# Nanobody substitutions at the interface with a Sphingobacterium PepSY-like protein

The target was a putative beta-lactamase-inhibitor-like PepSY-like domain-containing protein from Sphingobacterium, possibly a single domain of it.

Target sequence: MVSNRNFPKAKKVDWELKGNVYEAEFETGLFGIDQEAWFQHNGKLLRYKTEINKRELPKSVLNRVKRDFPGYRIEDAKKITAEQKVSYAFEVKSRKEEWKLVLDPQGNVLTKVRD

Starting nanobody, numbered sequentially along the chain: QVQLVESGGGLVQAGDSLRLSCAASGRTFSNDVMAWFRQAPGKEREFVAAIRWSLGLTYYADSVRGRFTISKDNAKNTVNLRMNSLKSEDTAIYYCAAVPVGTGKDGLEEDGYDYWGQGTQVTVSS

All structures and effects reported here were predicted by computation, not measured.

## CDR2 and the target's Asn53–Glu56 stretch

The first step was Leu55→Trp in the binder's CDR2, where leucine lay against target Asn53. Predicted affinity was far lower than that of the parent, the best design up to that point. The variant could not be placed reliably, and the bulky indole may have been too large for this polar patch.

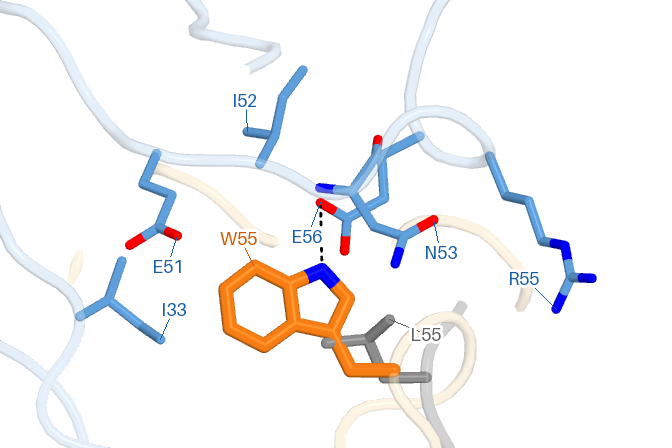
Leu55→Trp near target Asn53, Arg55 and Glu56, with the old side chain gray, the new one orange and target residues blue. Each close-up shows one of several predicted models, with close polar atoms joined by dashes; the discussion ignores those that don't recur across predictions.

Arg52→Tyr replaced a CDR2 side chain that rested on target Phe31 and Ile33 and formed a salt bridge with Glu56. The modelled interaction became much weaker, with no dependable binding geometry. Tyrosine can cover hydrophobic groups, but it lacks the positive charge that probably anchored this position.

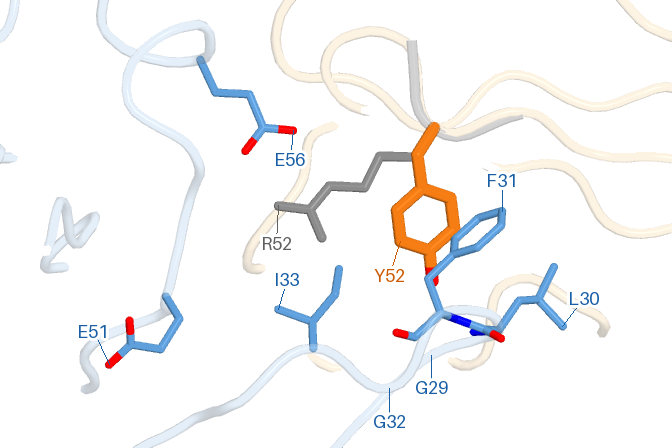
Arg52→Tyr, laid onto the parent's pose, near target Phe31, Ile33 and Glu56.

Ser54→His altered a neighbouring residue that touched target Arg55 and Glu56 and hydrogen-bonded to the latter. It was predicted to be damaging, and the binder's placement became uncertain. A small hydroxyl presumably fitted against this helical turn better than an imidazole ring.

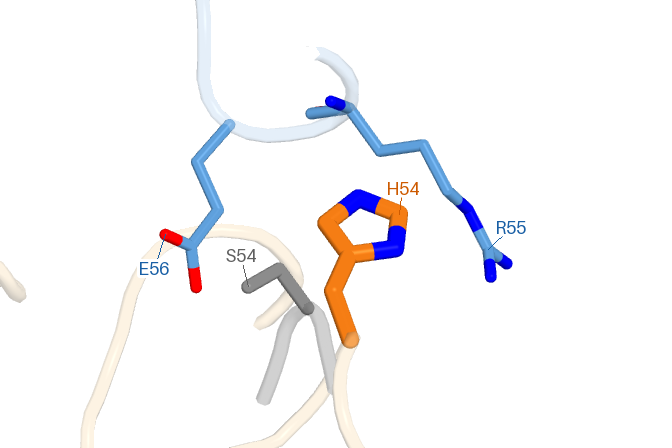
Ser54→His beside target Arg55 and Glu56.

## CDR3 and CDR2 around the target's Gly29–Phe31 loop

With the starting design still the parent, Gly104→Glu added an acidic side chain where CDR3 only grazed target Lys9, Thr28 and Gln35. Predicted affinity was essentially unchanged, and the substitution was not kept. The glutamate lay against target Gly29. Binder Ala50, Val101 and Asp106 gained contacts with Phe31, Lys79 and Lys9, respectively, but Asp106 lost its hold on Gly29 and Leu30, and Asp111 lost its salt bridge to Lys9. These changes apparently cancelled out.

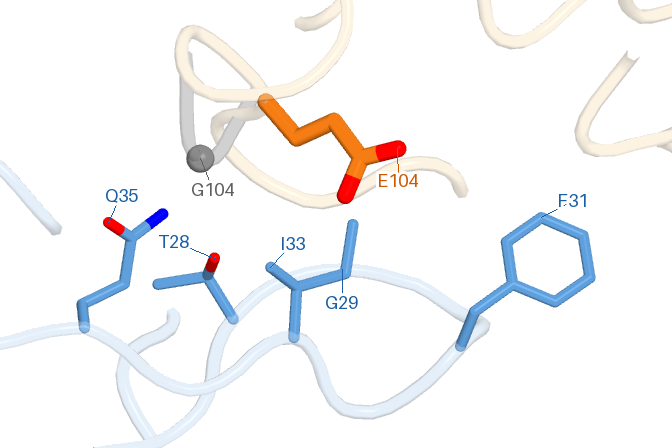
Gly104→Glu near target Thr28, Gly29 and Gln35.

Asp106→Ile targeted the CDR3 residue that sat against target Gly29 and hydrogen-bonded to the Leu30 backbone. This was predicted to be severely damaging. No trustworthy complex emerged, but isoleucine's side chain cannot accept a hydrogen bond and may have left the loop backbone without a partner.

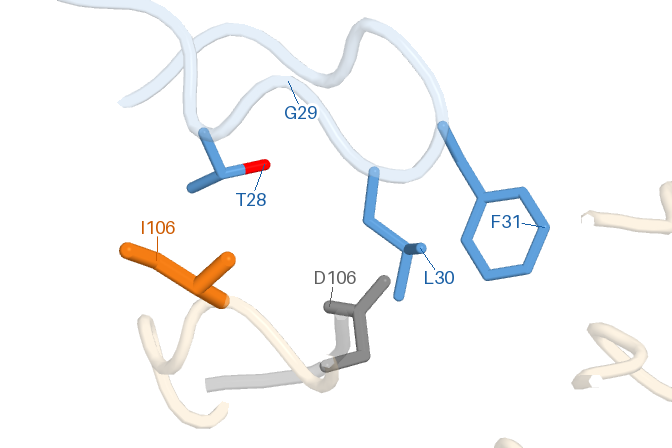
Asp106→Ile beside target Gly29, Leu30 and Phe31.

Asp106→Gly removed the same loop-contacting side chain altogether. The modelled interaction weakened, though less than with isoleucine, and the pose was again unresolved. Together, the two variants suggested that the carboxylate mattered and that branched, nonpolar bulk carried an added cost.

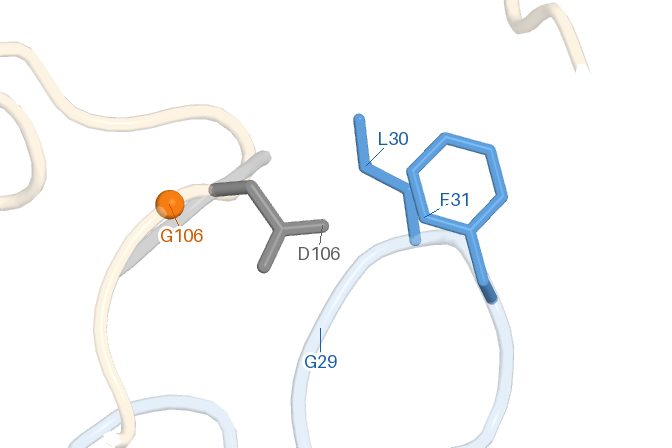
Asp106→Gly beside target Gly29, Leu30 and Phe31.

Tyr113→Leu changed a CDR3 residue in only marginal contact with target Leu30. Predicted affinity fell sharply, leaving no credible pose. So faint a contact did not explain the loss; the aromatic ring may instead have supported the shape of CDR3.

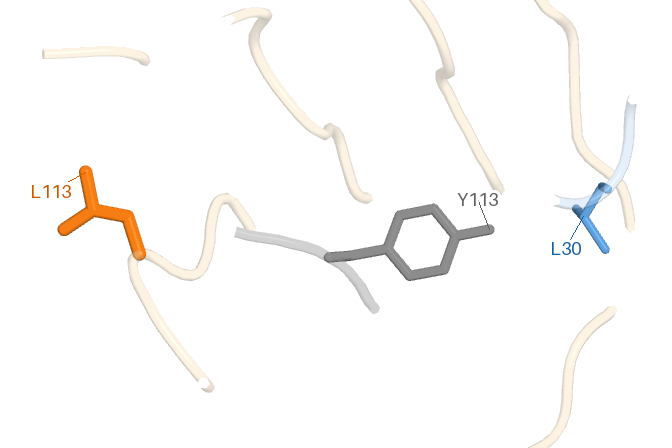
Tyr113→Leu, laid onto the parent's pose, near target Leu30.

Ala50→Arg lengthened a CDR2 side chain that just reached target Leu30 and Phe31. The modelled interaction was far weaker, and the complex could not be assigned a firm geometry. A long, charged residue probably crowded the space occupied by these hydrophobic target side chains.

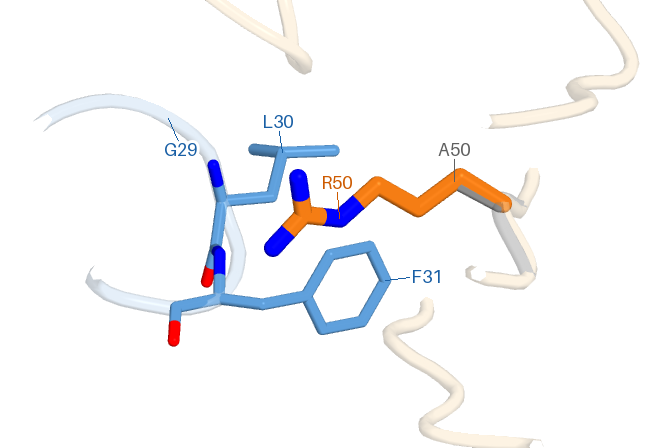
Ala50→Arg, laid onto the parent's pose, near target Leu30 and Phe31.

## The target's strands and the Leu30–Phe31 patch

Gly102→Ser added a hydroxyl where the CDR3 backbone hydrogen-bonded to target Thr50. It was predicted to be advantageous, and this variant became the parent. Serine lay against Thr50 and Lys79, hydrogen-bonded to Lys79, and made its backbone hydrogen bond with Gln35 instead. Binder Val101 also settled against target Ile33. A small polar side chain seemed well suited to this polar strand surface.

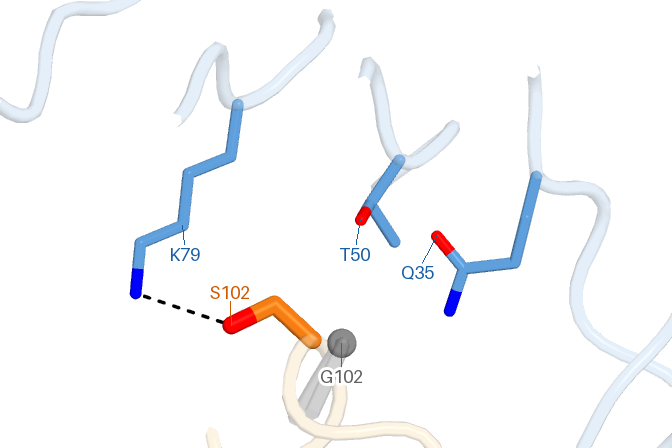
Gly102→Ser among target Gln35, Thr50 and Lys79.

On this new parent, Leu108→Val shortened a CDR3 side chain resting on target Leu30. The substitution was predicted to be tolerated, without a gain, and was not carried forward. Valine made only glancing contact with Leu30, which suggested that close packing here contributed little.

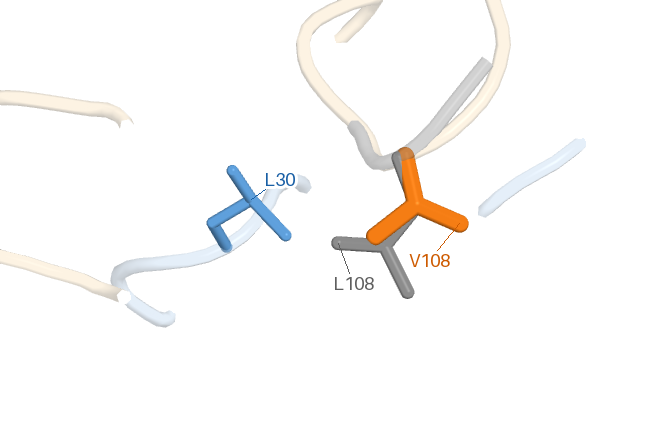
Leu108→Val beside target Leu30.

Arg52→Lys preserved the positive charge at the binder position spanning target Phe31, Ile33 and Glu56. Predicted affinity was much lower, and no reliable arrangement was found. Taken with the tyrosine variant, this implied that neither a flat group nor a charge sufficed alone. Arginine's guanidinium offers both, along with greater reach than lysine.

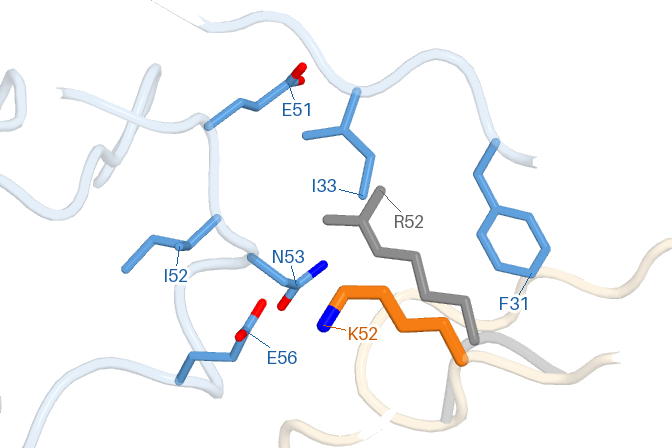
Arg52→Lys near target Phe31, Ile33 and Glu56.

Tyr59→Gln exchanged a CDR2 ring that covered target Leu30 and Phe31 for an amide. The modelled interaction stayed about as strong, so the parent was retained. Glutamine still met Phe31 but no longer Leu30, and a backbone hydrogen bond between binder Ser54 and target Arg55 disappeared. The aromatic ring appeared dispensable, perhaps because other binder residues still surrounded Leu30.

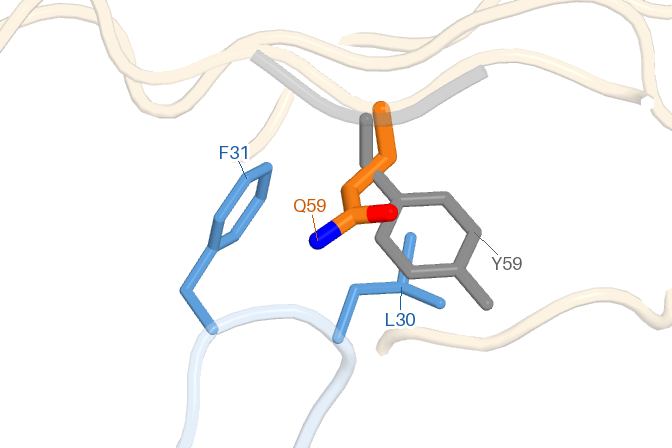
Tyr59→Gln beside target Leu30 and Phe31.

## CDR1 and CDR3 at the target's charged and hydrophobic sites

Asn31→Glu placed a negative charge in CDR1, where asparagine touched target Glu56. Predicted affinity was higher, and the substitution joined Ser102 in the parent. The longer side chain formed a salt bridge with target Lys79, an attraction that evidently outweighed any repulsion from Glu56.

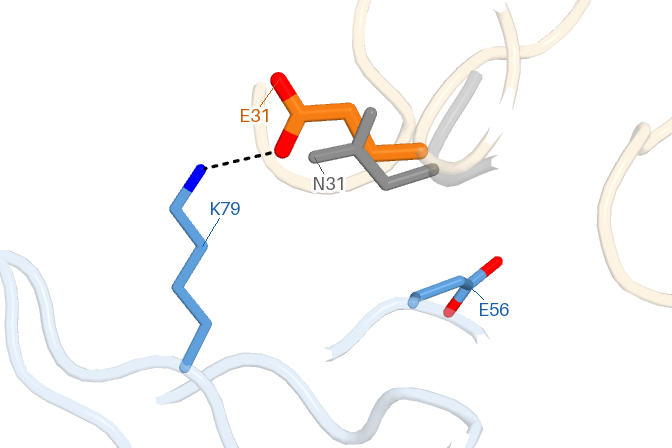
Asn31→Glu with target Glu56 and Lys79.

Gly107→Leu introduced a side chain where CDR3 brushed target Lys9 and Leu30. It was predicted to be highly damaging, and the model gave no convincing pose. Leucine may have lacked room, or the loop may have needed a backbone conformation favored by glycine.

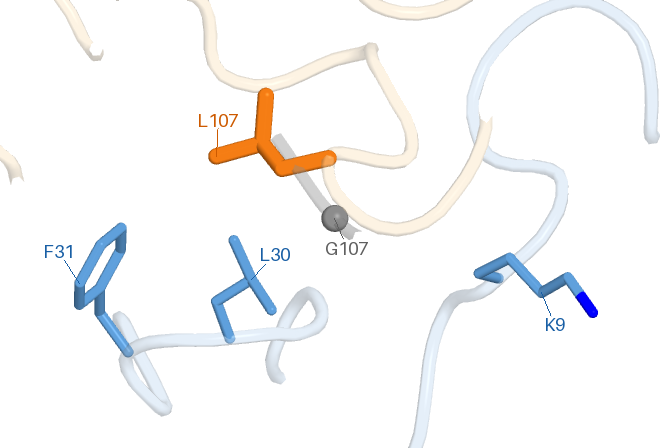
Gly107→Leu near target Lys9, Leu30 and Phe31.

Val101→Ile enlarged the CDR3 residue that lay against target Ile33 in the parent. The modelled interaction grew stronger, and the substitution was kept. Isoleucine itself only skimmed target Gln35, Ile52 and Glu56, so its own contacts did not account for the gain. Binder Glu31 acquired a hydrogen bond to target Tyr88, suggesting an indirect benefit through a small repositioning.

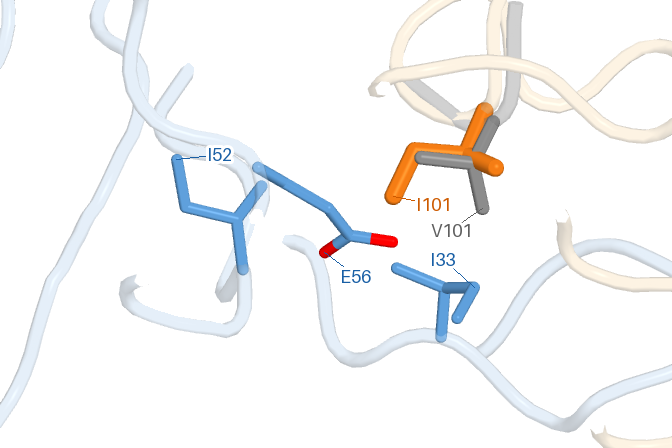
Val101→Ile near target Ile33, Ile52 and Glu56.

## The complete interface

The best design carried Asn31→Glu/Val101→Ile/Gly102→Ser. Its predicted affinity was far higher than that of the starting nanobody, and its interface was modelled with confidence.

Final sequence: QVQLVESGGGLVQAGDSLRLSCAASGRTFSEDVMAWFRQAPGKEREFVAAIRWSLGLTYYADSVRGRFTISKDNAKNTVNLRMNSLKSEDTAIYYCAAVPISTGKDGLEEDGYDYWGQGTQVTVSS

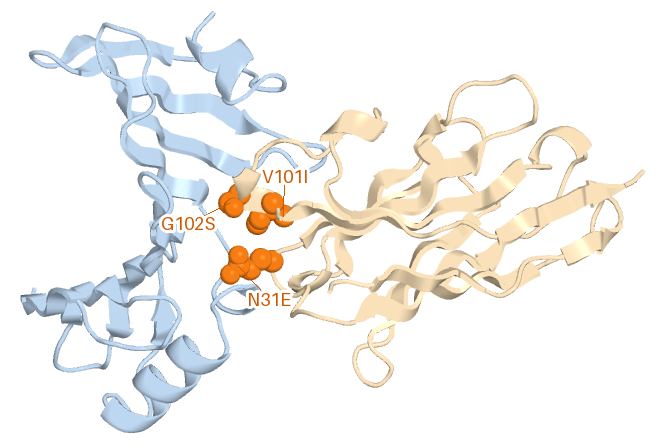
The whole final complex, with the target pale blue, the binder pale orange and the side chains that differ from the start shown as orange spheres.

The predictions favored a binder that enclosed the target's Leu30–Phe31 patch and supplied well-matched polar partners around it. Binder Val33, Phe47, Leu57, Tyr59 and Leu108 lined that patch, although positions 59 and 108 each accepted a smaller residue. Arg52, reaching from Phe31 and Ile33 to Glu56, and Asp106, bonded to the Leu30 backbone, were preferred over every replacement tried. Binder Asp111 and the Lys105 backbone engaged target Lys9.

On the target's strands, the models favored an acidic side chain at binder position 31 for Lys79 and Tyr88, and a small hydroxyl-bearing residue at 102 for Lys79, with its backbone bonded to Gln35 and Tyr48. Isoleucine was preferred to valine at 101. The predictions argued against added bulk at binder positions 50, 54, 55 and 107, and against replacing the ring of Tyr113 with leucine, even though several of these residues made little direct contact with the target.